# Side-chain replacements in a nanobody directed at HypA

A binder at this site on the bacterial hydrogenase maturation factor HypA had to deal with mixed chemistry. Nonpolar side chains from a helix and from strands lay among acidic and basic ones, and burying a charged or polar group is costly unless it finds a partner. All structures and binding effects described here were inferred by computation rather than observed.

Target sequence: MSIAVNIIDILKGEMEKHDAARLKGVKLKIGELTAIEPESLRFCFEALTEGTNMEGAALTIEEISLKGKCLTCNTTFKLDRYFTTLCPRCGGKPGNLISGRELDIESMEIE

Starting nanobody (VHH): QVQLVESGGGLVQPGRSLRLSCAASGYPTVIRSRAWYRQAPGKQRELVASINILGGTDYADSVKGRFTISRDNGKNTVYLQMNSLKPEDTAVYYCNVGDEEYWGQGTQVTVSS

The two are predicted to dock like this:
Amino acid sequence: MSIAVNIIDILKGEMEKHDAARLKGVKLKIGELTAIEPESLRFCFEALTEGTNMEGAALTIEEISLKGKCLTCNTTFKLDRYFTTLCPRCGGKPGNLISGRELDIESMEIE
Amino acid sequence: QVQLVESGGGLVQPGRSLRLSCAASGYPTVIRSRAWYRQAPGKQRELVASINILGGTDYADSVKGRFTISRDNGKNTVYLQMNSLKPEDTAVYYCNVGDEEYWGQGTQVTVSS
């Protein structure tokens, strides 16, 4: 509930800044490490926007995998949440987390 | 369109502090995650700290407890407070918006006696 409320507050602020009459769509990027359940977020978003100028907006959620880059050979590979996975090429440790933390409003479609 | 300008780098002695700033202009970066990366000579660029649109933060293990990322959405600016600096923190520090989409020019931080 509170995550959806906060996202809606951000969207409302951006709509007011651009003098938007309606929200037609929004695309979110949500990283695996955030532990946000997309369908729960969608349900809350729809409930909280009912009767507003955001009602009926198409909500697209892109889930972003947790990935790192090997410290030794720079191979990119998928990580588990506890960071126990080793590089499949050389057995090295992941050093550079490159994705999975995202919580972005990637785009908004307004009219 | 999006422009990122880092500032606050410099030469400092070990144990001192610096505060980096990254001002953004153009597209509304308030709806995007912000991050600081660094690259030391001969090393690959690494994530230092990130902050999402709801204020959630994450840090590299090597800087936890010493560095703090924050953002001021009213000024469209992200900060990196770097305390208890070590020679190992010497690097060019880059601010980032989105998933590697936009980068600043970098600001040099040198920690040496």

Residues were numbered sequentially along each chain, not by an antibody scheme. Each mutant was made from the best design so far and compared with it.

## 1. I31L

I31L improved predicted affinity for the target. In the binder's CDR1, both isoleucine and leucine rested against target E14 and I105 and formed a main-chain hydrogen bond with I105. The contacts did not explain the gain, though moving the branch away from the backbone may have eased the fit. L31 was carried forward.

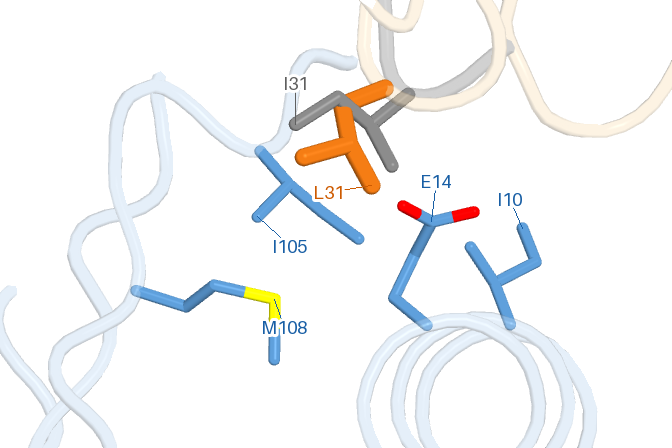
I31L near target I10, E14, I105 and M108, with the old side chain in gray, the new one in orange and target residues in blue. Dashes in these pictures mark polar contacts in a single prediction; the text follows the consensus of the predictions, so the two can differ.

## 2. L31F

Against the best design so far, the computed outcome for L31F was a wash. The ring kept leucine's contacts and also reached target I10 and M108, while binder R32 gained a salt bridge to target E106. The added interactions brought no net benefit, perhaps because accommodating the ring carried a cost. L31 stayed.

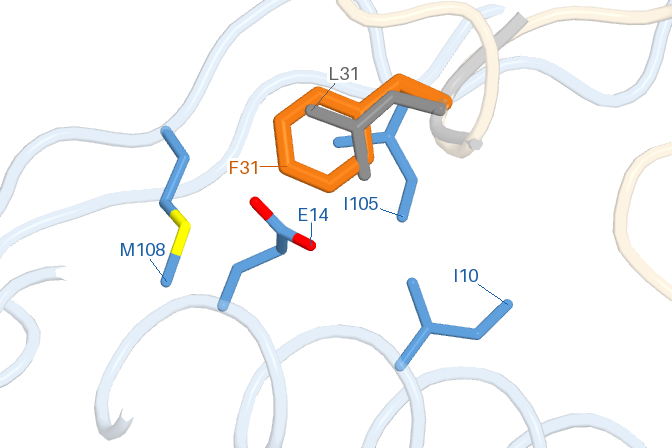
L31F with target I10, E14, I105 and M108.

## 3. L54I

The prediction for L54I was a gain in binding. This CDR2 residue lay against target I3 and N6 in a helix and L103 in a strand, both before and after the replacement. With the partners unchanged, a better fit of the β-branched shape was a plausible but unproven cause. I54 was adopted.

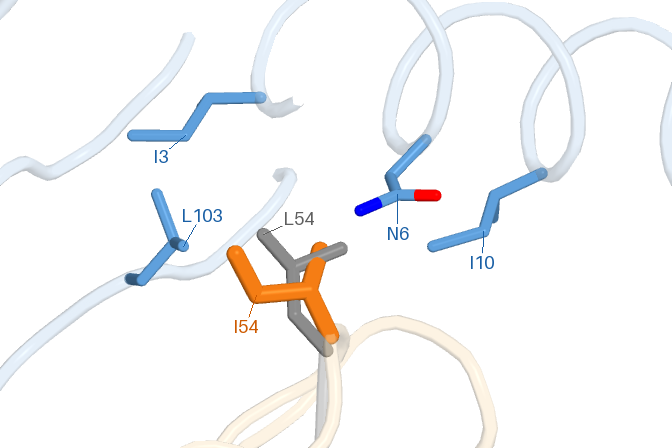
L54I with target I3, N6, I10 and L103.

## 4. L31F

Modelling suggested that L31F, now alongside I54, left binding about unchanged. Leucine had touched target I105 and hydrogen-bonded to its backbone. Phenylalanine did both and added I10, E14 and M108, while binder I53 lost contact with target D104. A broader footprint again offered no advantage, and L31 was retained.

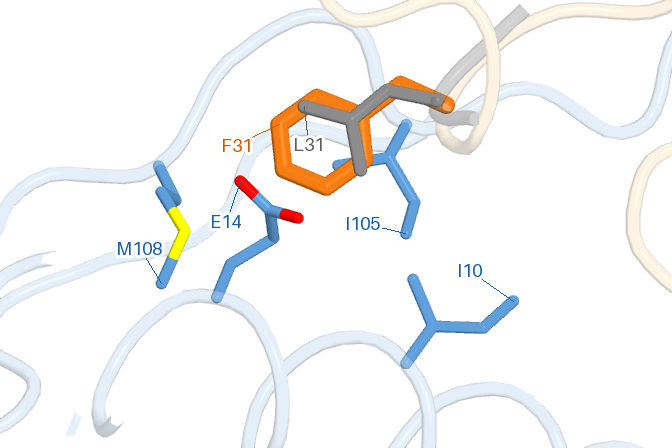
L31F beside target I10, E14, I105 and M108.

## 5. D58Y

With D58Y, modelled binding rose. The CDR2 aspartate had lain against target R101 without forming a salt bridge, whereas tyrosine settled against target L33 and L97. The binder's framework also joined in: Y37 hydrogen-bonded to target R101, Q44 bonded to the backbone of target L71, and L47 met target L97. Covering the two leucines with an aromatic ring probably helped, as may the framework contacts. Y58 was carried forward.

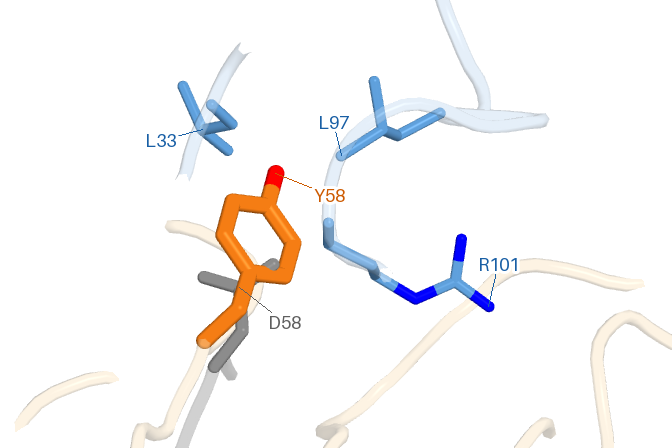
D58Y with target L33, L97 and R101.

## 6. S33K

With the binder carrying S33K, the complex was predicted to be far less stable. The CDR1 serine had hydrogen-bonded to target D104 and to the backbone of L103, and its own backbone had bonded to D104. Lysine kept only that last bond and formed no salt bridge with the nearby acids. The binder shifted, and its Y37, Q44 and R45 lost hydrogen bonds to the target. A long side chain apparently could not substitute for a hydroxyl close to the strand, and S33K was dropped.

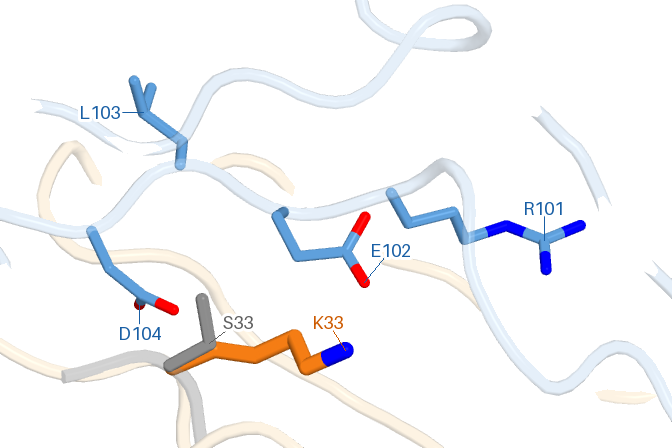
S33K with target R101, E102, L103 and D104.

## 7. I54Y

I54Y sharply worsened predicted affinity. Tyrosine touched the same target residues as isoleucine, I3, N6 and L103, so the contacts alone did not account for the loss. A space suited to a compact aliphatic group may have tolerated a rigid, polar-tipped ring poorly. I54 remained.

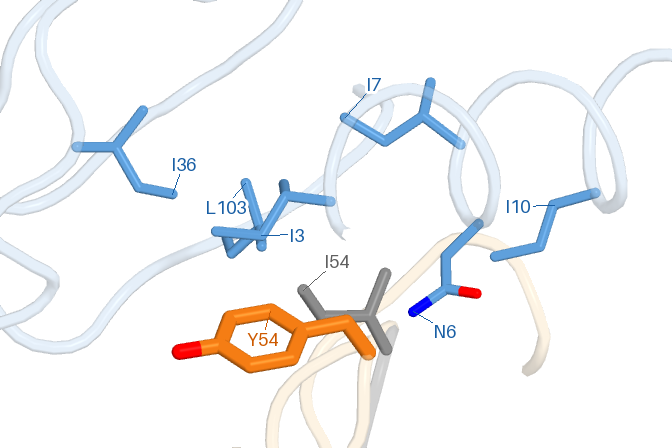
I54Y with target I3, N6, I7, I10, I36 and L103.

## 8. S50W

Relative to the best design so far, S50W gave a computed loss of binding. The CDR2 serine had both touched and hydrogen-bonded to target R101, and tryptophan kept only the touch. Binder Q44 also lost its bonds to target L71 and N74, and binder L47 left target L97. The indole probably disturbed the neighboring framework as well as removing a partner for the arginine. S50 was kept.

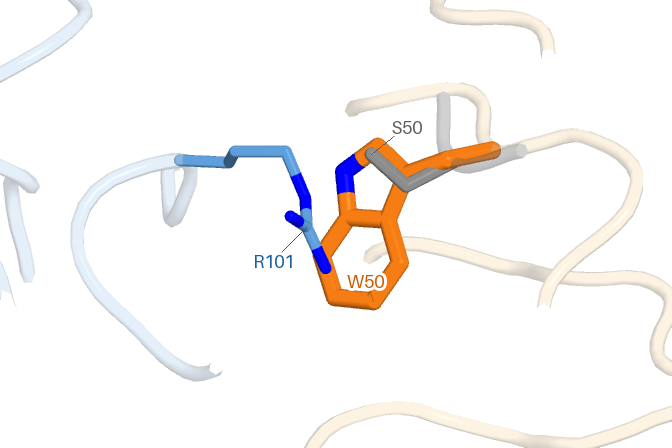
S50W with target R101.

## 9. Y58R

The binding prediction for Y58R was a loss. Arginine stayed against target L33, hydrogen-bonded to its backbone and touched target R101, but it gave up target L97, as did binder L47. The new bond evidently did not repay the lost nonpolar contact, and placing a positive charge beside R101 may have added to the cost. Y58 stayed.

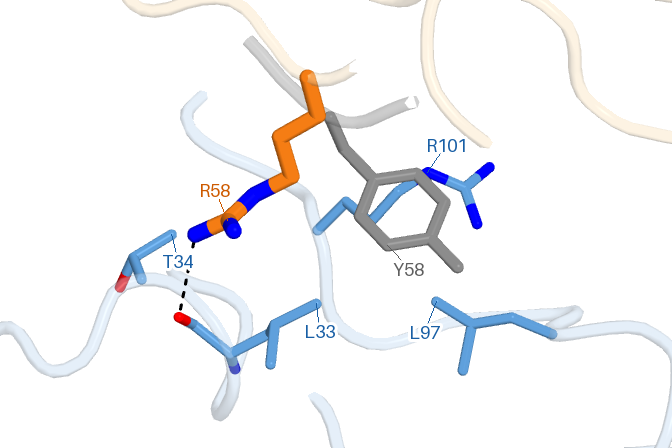
Y58R with target L33, T34, L97 and R101.

## 10. S50M

S50M was predicted to weaken binding. Like tryptophan, methionine lay against target R101 without serine's hydrogen bond. Binder Q44 lost its bond to the backbone of target L71, and the backbone of binder R45 lost its bond to target N96. Since both a flexible and a rigid replacement fared worse, the position appeared to favor serine's small size, its hydroxyl or both. S50M was discarded.

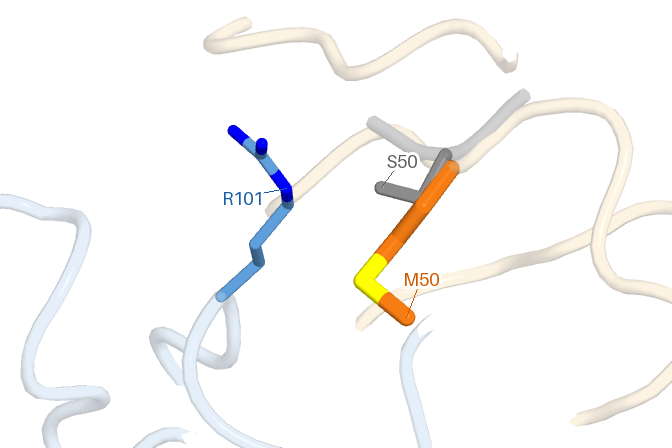
S50M with target R101.

## 11. L31F

When L31F was tried in the design containing Y58, modelled binding dropped. The ring again added target I10 and M108 to leucine's contacts with E14 and I105, but binder R32 lost contact with target E106. The contacts did not clearly explain why a previously neutral replacement now carried a penalty. Phenylalanine had not surpassed leucine in any of these backgrounds, and L31 was retained.

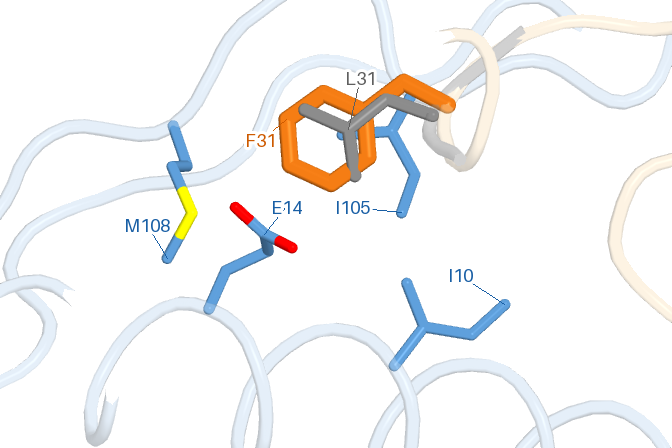
L31F alongside target I10, E14, I105 and M108.

## 12. I53F

Once the binder acquired I53F, the computed complex was much less stable. This CDR2 isoleucine sat between target I10 in the helix and L103, D104 and I105 in the strand. Phenylalanine kept those partners and reached I7, but binder R32 lost its hydrogen bond to the backbone of target I105 and its contact with E106. The ring may have overfilled the space and pushed CDR1 away from the strand. I53 remained.

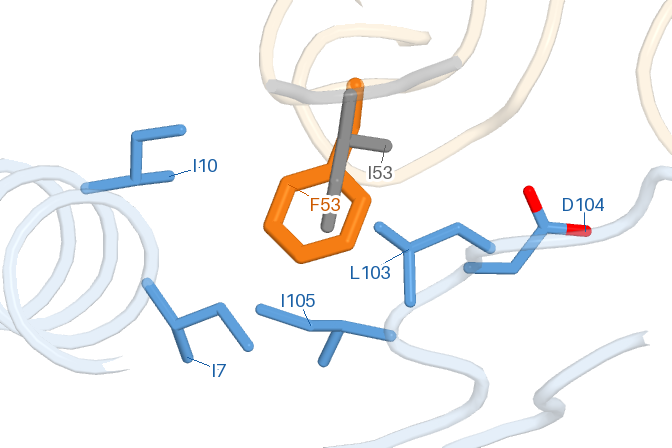
I53F with target I7, I10, L103, D104 and I105.

## 13. I53K

I53K greatly worsened predicted affinity. The mutant could not be placed reliably on the target, so no new contacts could be assigned. Isoleucine's partners had been mostly nonpolar, and burying a charge among target I10, L103 and I105 would likely be costly despite the adjacent D104. Together with I53F, this suggested a need for both hydrophobicity and moderate size. I53 was kept.

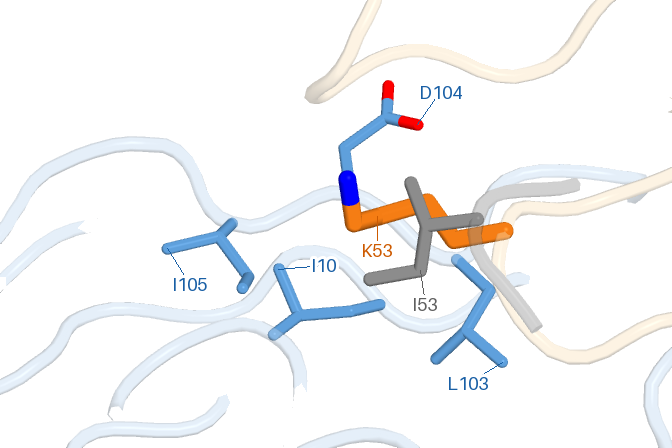
I53K with target I10, L103, D104 and I105.

## 14. N52M

Compared with the best design so far, the modelled outcome for N52M was a large loss. Asparagine and methionine both touched target L103 from CDR2, and the differences lay elsewhere. Binder Y58 traded target L33 for R101, binder Y37 lost its bond to R101, and binder L47 left target L97. Asparagine may have helped hold the loop in a shape that positioned these residues. N52 stayed.

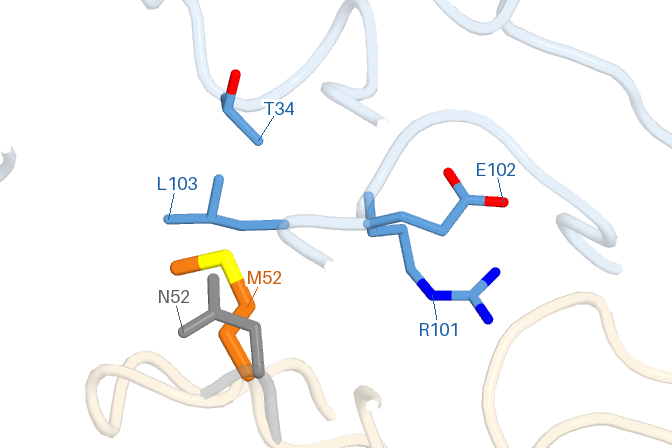
N52M with target T34, R101, E102 and L103.

## 15. S33F

For S33F, the prediction was a loss of binding. Phenylalanine lay against target R101 and E102 and kept the main-chain bond to D104, but it could not reproduce the hydroxyl's bonds to L103 and D104. Binder Q44 and L47 also lost their contacts with target L71 and L97, respectively. As with lysine, removing the hydroxyl was a likely cause, and the replacement was set aside.

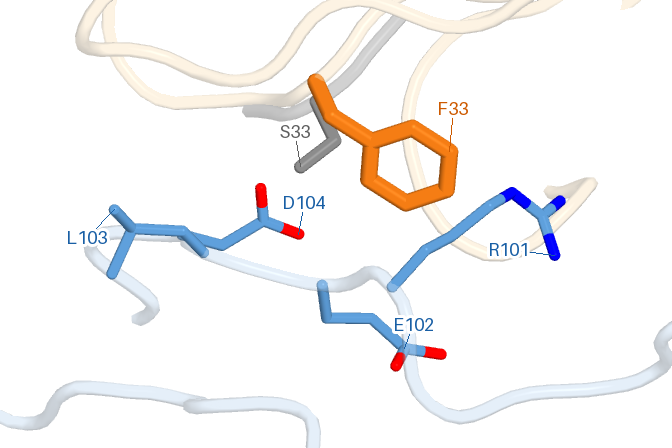
S33F with target R101, E102, L103 and D104.

## 16. S33T

Modelling suggested that S33T strengthened binding. Unlike lysine and phenylalanine, threonine preserved all of serine's hydrogen bonds to target L103 and D104. The contacts showed nothing new, but the added methyl group may have steadied the hydroxyl or favored an extended backbone. T33 was adopted.

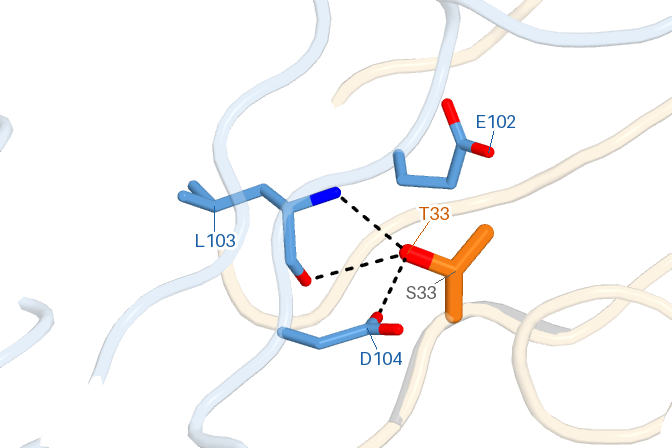
S33T with target E102, L103 and D104.

## The resulting design and the preferences of the site

The best design overall carried I31L, S33T, L54I and D58Y. It was predicted to bind far better than the starting nanobody, and its interface was modelled with confidence.

Final sequence: QVQLVESGGGLVQPGRSLRLSCAASGYPTVLRTRAWYRQAPGKQRELVASINIIGGTYYADSVKGRFTISRDNGKNTVYLQMNSLKPEDTAVYYCNVGDEEYWGQGTQVTVSS

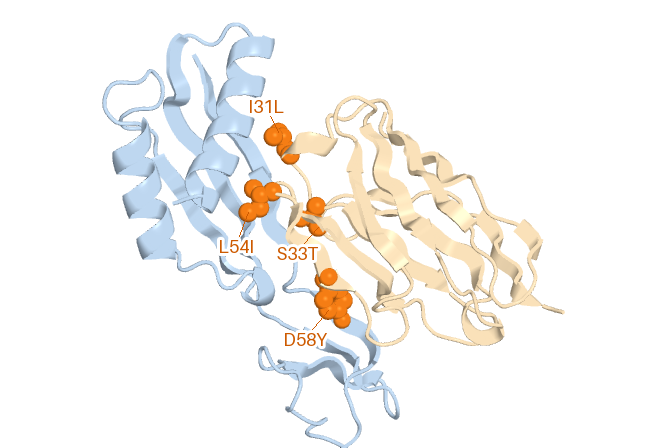
The whole final complex, with the target in pale blue, the binder in pale orange and the side chains that differ from the start as orange spheres.

The predictions favored a binder whose CDR1 followed the target strand from L103 to E106, with hydrogen bonds from L31, R32 and T33. Binder position 33 called for a small hydroxyl-bearing side chain, preferably threonine. The nonpolar surface of target I3, I10, L103 and I105 was best met by medium-sized aliphatic residues: leucine at binder position 31 and isoleucine at 53 and 54. At binder position 58, tyrosine was favored over either charged residue tried, and it finally covered target L33, F83 and L97.

The small polar binder residues S50 and N52 were best left in place. Framework Y37, Q44 and L47 extended the interface to target N74, N96, L97 and R101, although none was varied. Binder D99 in CDR3 also went untested, forming a salt bridge with target K29 while lying near the like charges of E102, D104 and E106.

The predictions argued against aromatic rings at binder positions 33, 50, 53 and 54, methionine at 50 and 52, and positive charge at 33, 53 and 58. Phenylalanine at 31 was neutral at best. Touching more of the target did not in itself help, and the favored side chains were those that fitted while preserving the hydrogen bonds around them.